Designing a minibinder against an IS200-like transposase domain

The target was a transposase IS200-like domain-containing protein from a marine sediment metagenome, and the sequence used may be just one domain of it.

Target sequence: MPRQKRKLGISKIYHIIARGNERKDIFLDDEDKNKFIQIITNKKKKNEYTLYAYCLMNNHLHLLLKEEEDNISRVMRRINTAYAYYFNKKYNRIGHVFQNRFRSEPVENDRYLISLVRYIHNNPVKAAT

Starting minibinder, 71 residues: MSEKVRILLASLLIENDGAQVKKNADENLGKFTKEEKEKAKEVIKLMEKEGYISKRKAEKMKKVVDSLKQQ

Here is the predicted structure of the unmutated complex.
């Protein structure tokens, strides 16, 4: 069993939330967001993981991923490292961009959907449309 | 409800771009039966009725469901 995950799901489909260190912005312009999208869609192999959805906010992000041949902790470490290198180079920074731990919730049952809806409802930015 | 419909609904709730949800669903979830589409829209309607999503959000989500490849 992977030892780096907060929760282990039978379905291997996870809602992932990663956040900027100290709630700082991780995307300052559209170029930054596009770079992150390029990183998450540029897989080593087609079956490494499956990306179903993403949402990029200024200081955090959401992913809906299926773990395939690589575990989500390794996937997220690679993605975050690549993006941090880009971000630090562009803005002449050093150090961590993301919090060390990401939140993951298994997407195993209909109760997860209720939890997700309640989360979005309590986040005004996500509820605004 | 099936895992496939659950993933679709989660995608629609997380993602702001309906065209991207459609693209990802077509590539990774395959075709949806009429019954699966009807179930998804039923759940979206319930979320709207219960006040969890706006009418506008519910309509956008239902349009994406209608656009998905069908068996």
């Amino acid at each position: 069993m992977p030892r780096q995950k907060r929760k282990l799901g039978i379905s291997k489909i996870y809602h992932i939330i990663a956040r900027g260190n100290e709630r700082k912005d991780i995307f300052l312009d559209d170029e930054d967001k596009n770079k992150f999208i390029q990183i998450i869609t540029n897989k080593k192999k087609k079956n490494e993981y499956t990306l179903y959805a993403y949402c990029l906010m200024n200081n955090h992000l959401h992913l809906l991923l299926k773990e395939e041949e690589d575990n989500i902790s390794r996937v997220m470490r690679r993605i975050n490292t690549a993006y941090a290198y880009y971000f630090n180079k562009k803005y002449n920074r050093i150090g961590h961009v993301f919090q060390n731990r990401f939140r993951s919730e298994p997407v195993e049952n209909d109760r997860y959907l209720i939890s997700l809806v309640r989360y979005i409802h309590n986040n005004p930015v996500k509820a605004a449309t | 409800m099936s895992e496939k419909v659950r993933i679709l609904l989660a995608s629609l709730l997380i993602e702001n771009d309906g065209a991207q949800v459609k693209k990802n669903a077509d590539e990774n979830l395959g075709k949806f039966t009429k019954e699966e589409k009807e179930k998804a829209k039923e759940v979206i309607k319930l979320m709207e009725k219960e006040g969890y999503i706006s009418k506008r959000k519910a309509e956008k989500m239902k349009k994406v469901v209608d656009s998905l490849k069908q068996q």

The site on the target combined a set of strands, carrying Ile13, His15, Thr50 through Cys55 and Leu64, with a helical surface that included Leu113, Leu116, Val117 and Ile120. The binder's first helix lay across both parts, while its second helix ran beside target Tyr52 and Tyr54. Nothing here was measured: the structures were computed, and every verdict on binding came from a prediction. Each round made substitutions in the working design, meaning the best one so far, and was judged against it.

1. Changing binder methionine 1 to glutamine and leucine 29 to tyrosine was predicted to be very harmful. Met1, at the chain's tip, had rested against target Asp110 and Leu113, and Leu29 in helix 2 against target Tyr52. The variant could not be placed reliably on the target, so its contacts were unknown, and neither substitution could be blamed alone. Both were dropped.

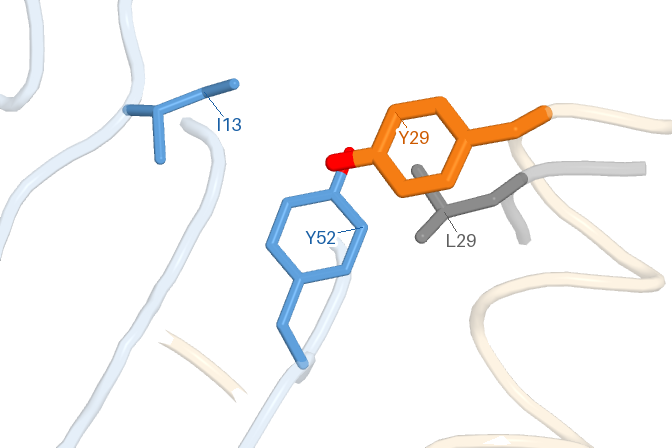
Leucine 29 to tyrosine, with the old side chain in gray, the new one in orange, and target Ile13 and Tyr52 in blue. Here and below, any dashes link polar atoms that lie close in one sampled model; some don't hold up in repeat predictions, and the text doesn't count them.

2. Asparagine 16 to aspartate, together with lysine 60 to alanine, left the modelled interface about as good as before. In a binder loop, Asn16 had grazed target Cys55, whereas the negatively charged aspartate formed a salt bridge with target Lys126. Position 60 in helix 4 made no lasting contact either way. Binder Gly51 and Tyr52 also reached target His121, but these additions brought no net gain, and the pair was not kept.

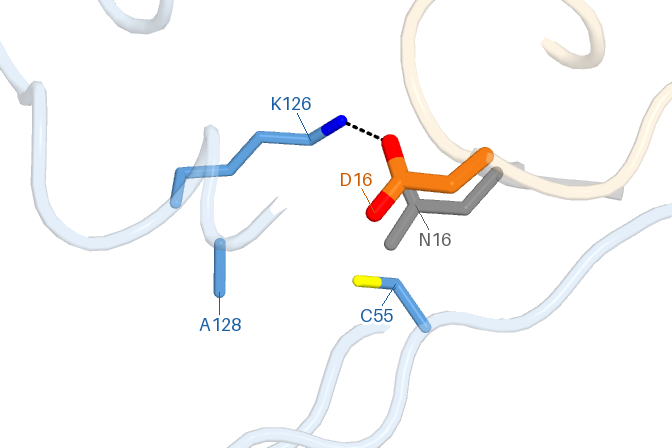
Asparagine 16 to aspartate, near target Cys55, Lys126 and Ala128.

3. Lysine 57 to arginine was predicted to be helpful. The lysine, in helix 4, had no stable partner. Arginine hydrogen-bonded to the backbone of target Lys126 and touched Thr129, while binder Tyr52 settled against target His121. Arginine's broad guanidinium group, rich in hydrogen-bond donors, may have made that backbone easier to engage. This became the working design.

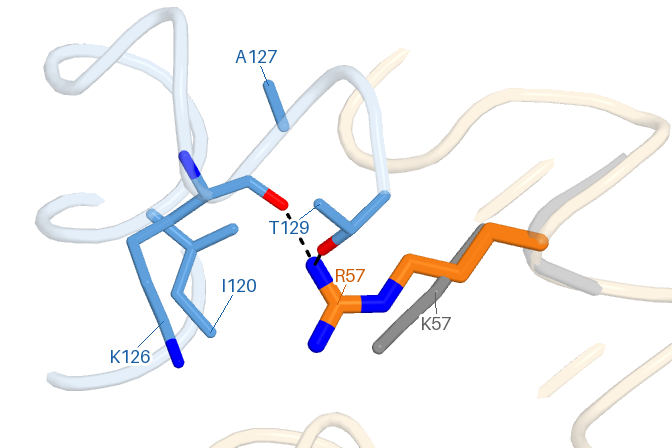
Lysine 57 to arginine, with target Ile120, Lys126 and Thr129.

4. With glutamate 15 to serine and glutamate 42 to lysine, the modelled interface improved greatly. Glu15, in the loop after helix 1, had hydrogen-bonded to the backbone of target Tyr54. Serine only brushed that spot, and binder Gln20 bonded to the backbone instead. Position 42 in helix 3 had no steady contact before or after. Binder Arg57 lost its new contacts, and Ile14 lost target Ala53. The small serine may have made room for Gln20, although the altered charge could also have mattered. Both substitutions were carried forward.

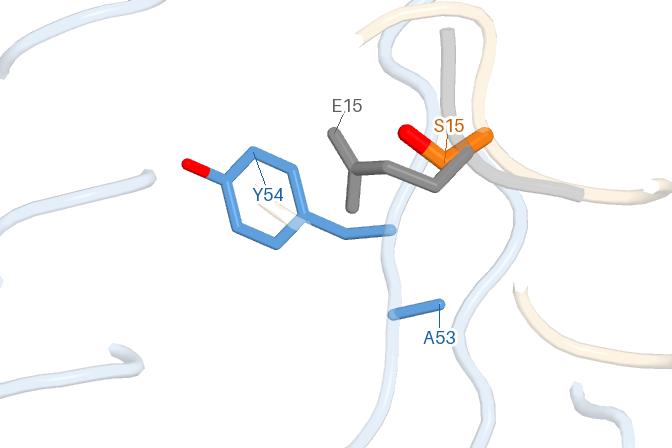
Glutamate 15 to serine, beside target Ala53 and Tyr54.

5. Asparagine 24 to arginine and asparagine 28 to phenylalanine, both in helix 2, were together predicted to be harmless but no help. The backbone hydrogen bond from position 24 moved from target Tyr52 to Leu51. Phe28 still lay against target Thr50 and Tyr52 but could not make the bond Asn28 had offered Leu51. Gains and losses may have cancelled, and the working design stood.

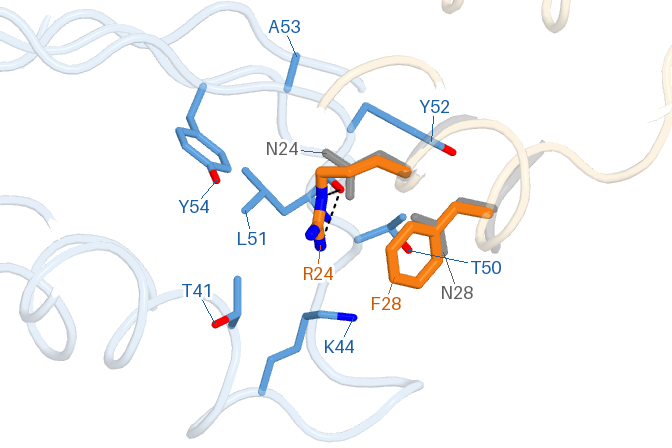
Asparagine 24 to arginine and asparagine 28 to phenylalanine, along target Thr50 through Tyr54.

6. Asparagine 28 to histidine made little predicted difference and was not adopted. Like phenylalanine, histidine kept the packing against target Thr50 and Tyr52 and gave up the bond to the Leu51 backbone. That bond seemed dispensable, or was offset by new contacts from binder Ala10 and Asn16.

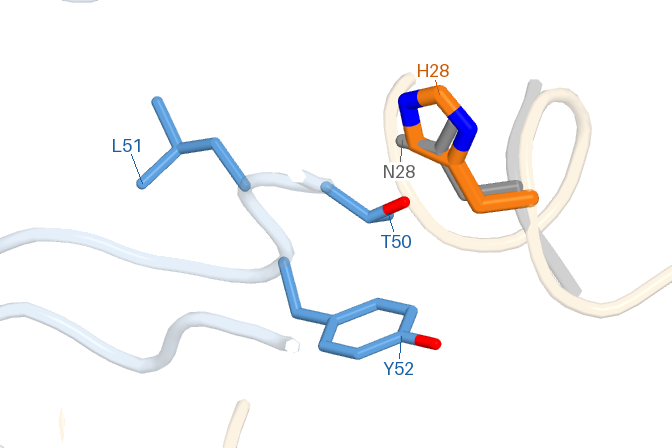
Asparagine 28 to histidine, with target Thr50, Leu51 and Tyr52.

7. The variant carrying isoleucine 14 to tryptophan and arginine 57 to phenylalanine was expected to be a much weaker binder. Ile14 in helix 1 had nestled among target His15, Leu64 and Leu116. Tryptophan lost Leu64, spread to target His62, Tyr119 and Lys126, and hydrogen-bonded to Tyr112. Position 57 hardly met the target with either residue. The bulky ring may have fitted poorly despite its added contacts, but the round did not isolate it. Neither substitution was kept.

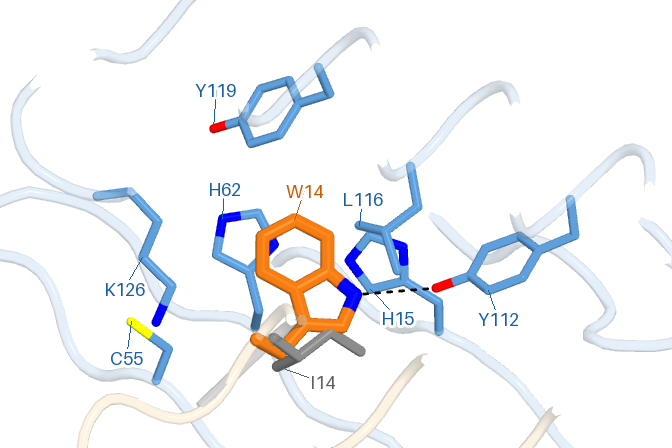
Isoleucine 14 to tryptophan, among target His15, His62, Tyr112, Leu116 and Tyr119.

8. Isoleucine 7 to phenylalanine was predicted to be severely harmful and was discarded. From helix 1, Ile7 had packed against target Ile13 and Tyr52. No trustworthy bound arrangement emerged for the variant, so new contacts could not explain the result. Since both residues are hydrophobic, the ring's size or shape was a plausible cause.

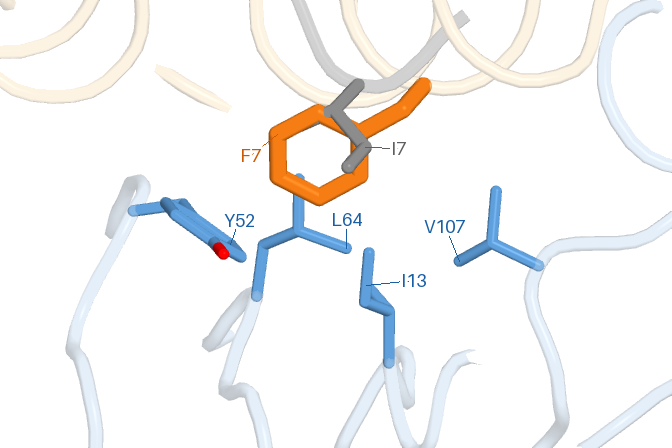
Isoleucine 7 to phenylalanine, near target Ile13, Tyr52, Leu64 and Val107.

9. After glutamate 3 to serine, predicted binding was essentially unchanged. The shorter side chain, early in helix 1, let go of target Ile13, while binder Asn16 picked up target Thr129. A charged residue leaning on a hydrophobic one had probably contributed little. The working design retained Glu3.

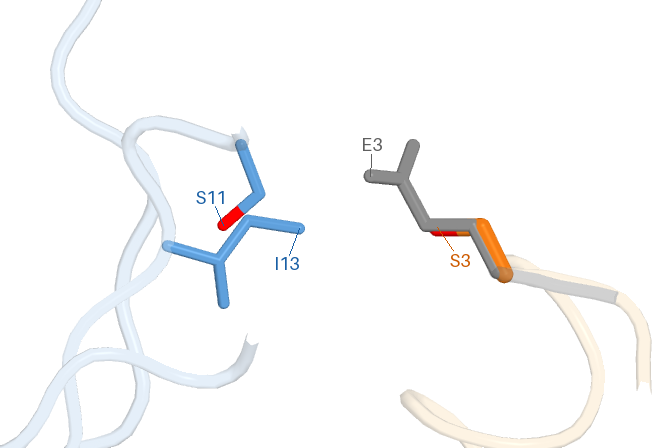
Glutamate 3 to serine, beside target Ser11 and Ile13.

10. Changing binder serine 11 to valine made the modelled interface deteriorate sharply. The serine, in helix 1, had only skimmed target Tyr52, Ala53 and Leu64, and valine pressed against them. Meanwhile binder Met1 lost target Leu113, and binder Glu3 lost target Ile13. The branched side chain may have acted as a wedge, lifting the start of the helix. Serine stayed.

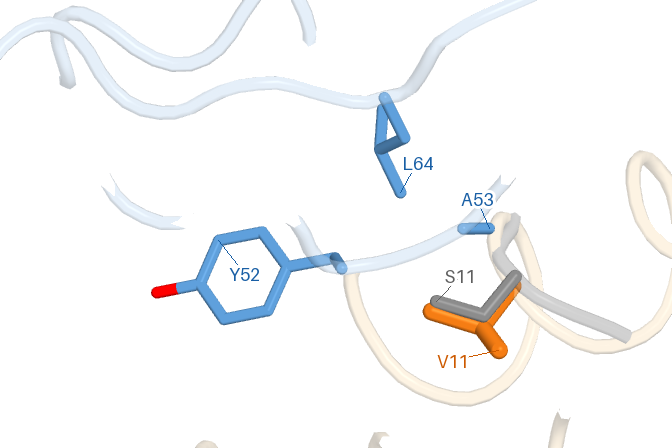
Serine 11 to valine, facing target Tyr52, Ala53 and Leu64.

11. Serine 15 to glutamine was expected to give a weaker binder and was set aside. Unlike serine, glutamine packed against target Tyr54 and bonded to its backbone, and binder Gln20 lost its own bond there. This echoed the arrangement with Glu15, suggesting that positions 15 and 20 competed and that Gln20 was the more favorable partner.

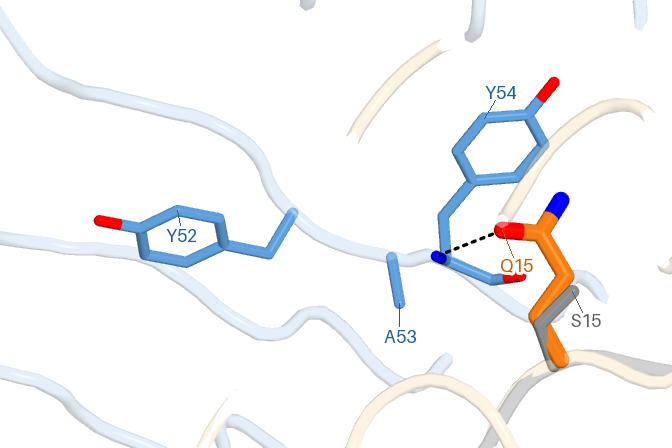
Serine 15 to glutamine, with target Tyr52, Ala53 and Tyr54.

12. Leucine 13 to glutamine was predicted to be harmful. Binder Leu13, in helix 1, had covered target Leu116, Val117 and Ile120, whereas glutamine made only glancing contact with Leu116 and Ile120. A polar amide was presumably a poor cover for this hydrophobic patch, and leucine remained.

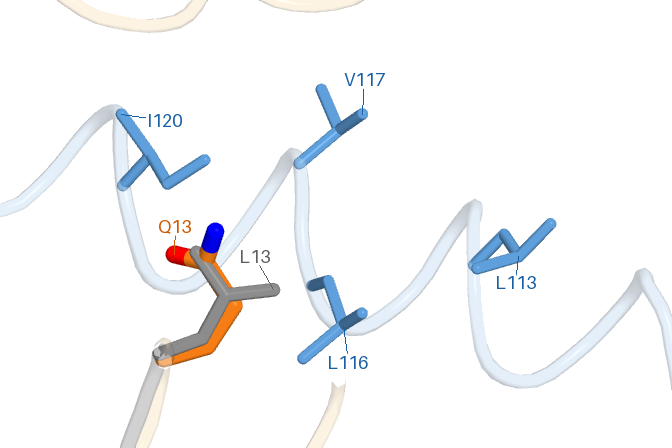
Leucine 13 to glutamine, opposite target Leu113, Leu116, Val117 and Ile120.

13. With asparagine 24 to leucine, the modelled interface improved. This helix 2 position gave up its hydrogen bond to the backbone of target Tyr52, but extended its packing from Tyr52 to Leu51 and Tyr54. Nonpolar contact with both tyrosines, which arginine had not achieved in round 5, apparently outweighed the lost bond. Leu24 joined the working design.

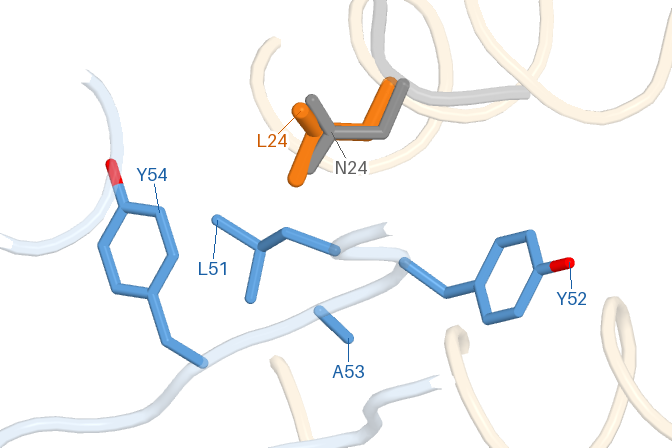
Asparagine 24 to leucine, alongside target Leu51 through Tyr54.

14. Glycine 18 to proline and lysine 62 to leucine were predicted to be neutral as a pair. Neither position, in helices 2 and 4 respectively, held a steady contact with the target before or after, which fitted the lack of effect. They were not carried forward.

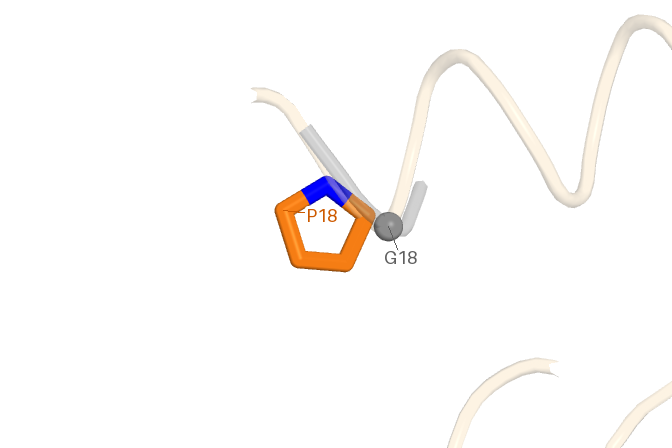
Glycine 18 to proline, with no target residue near enough to be drawn.

15. Serine 15 to tyrosine yielded what was expected to be a far weaker binder. The ring lay against target Tyr54, which serine had scarcely reached, but binder Gln20 again lost its backbone bond. Binder Leu24 also parted from target Leu51, and binder Tyr52 from target Arg118. Bulk here seemed to unsettle more useful contacts, and serine was retained.

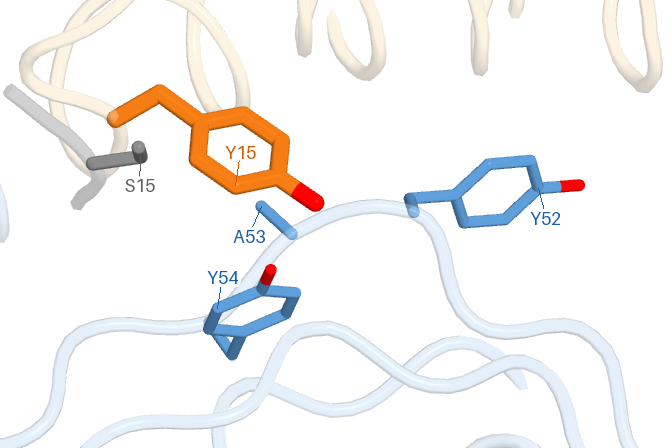
Serine 15 to tyrosine, near target Tyr52, Ala53 and Tyr54.

16. Glutamine 20 to tyrosine caused the modelled interface to deteriorate greatly and was rejected. Both residues packed against target Tyr54 from helix 2, but only glutamine hydrogen-bonded to its backbone. Losing that bond was the likely cost, in keeping with the position 15 variants, though the ring's bulk may have added to it.

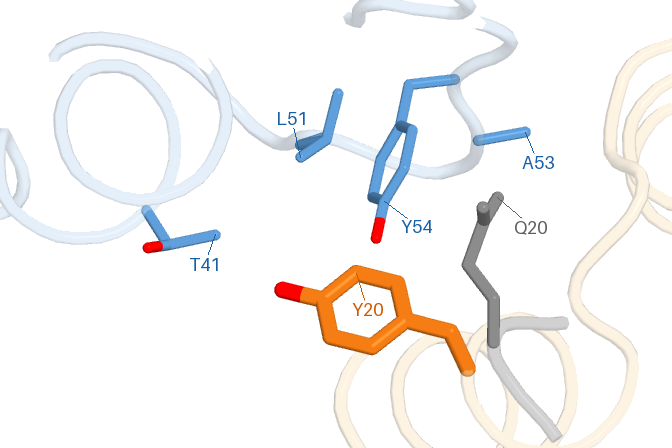
Glutamine 20 to tyrosine, with target Thr41, Leu51, Ala53 and Tyr54.

The best design overall came from round 13 and combined glutamate 15 to serine, asparagine 24 to leucine, glutamate 42 to lysine and lysine 57 to arginine. Its interface was modelled with confidence, and it was expected to be a much stronger binder than the starting design.

Final sequence: MSEKVRILLASLLISNDGAQVKKLADENLGKFTKEEKEKAKKVIKLMEKEGYISKRRAEKMKKVVDSLKQQ

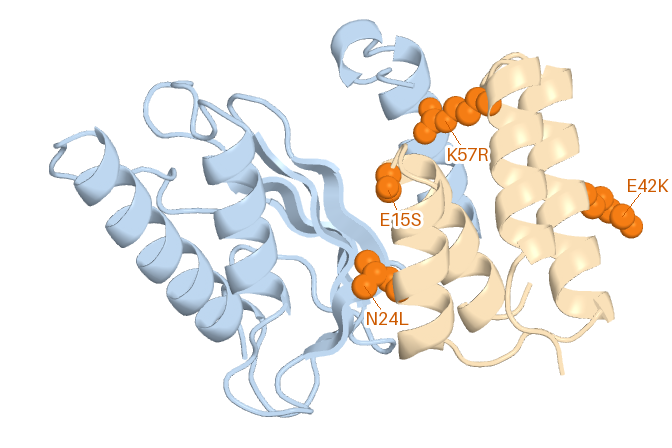
The whole final complex, with the target in pale blue, the binder in pale orange and the side chains that differ from the start as orange spheres.

For this target, the predictions favored medium-sized aliphatic side chains on the binder: Ile7 against target Ile13 and Tyr52, Leu13 on the hydrophobic helical patch, Leu24 across target Leu51, Tyr52 and Tyr54, and probably Ile14 against target His15, Leu64 and Leu116. They also favored Gln20 bonding to the target Tyr54 backbone, with small serines at binder positions 11 and 15. Arginine was preferred to lysine at position 57, although its contacts did not persist. Binder Arg6, which bonded to the backbone of target Glu108 and Asn109 and paired with Asp110, looked important but was never varied.

Binder positions 3 and 28 tolerated the replacements tried. The predictions argued against an aromatic ring at 7 or 20, and possibly 14, against added bulk at 11 or 15, and against a polar residue at 13. Extra contacts were not favored when they displaced the existing packing or the Gln20 hydrogen bond.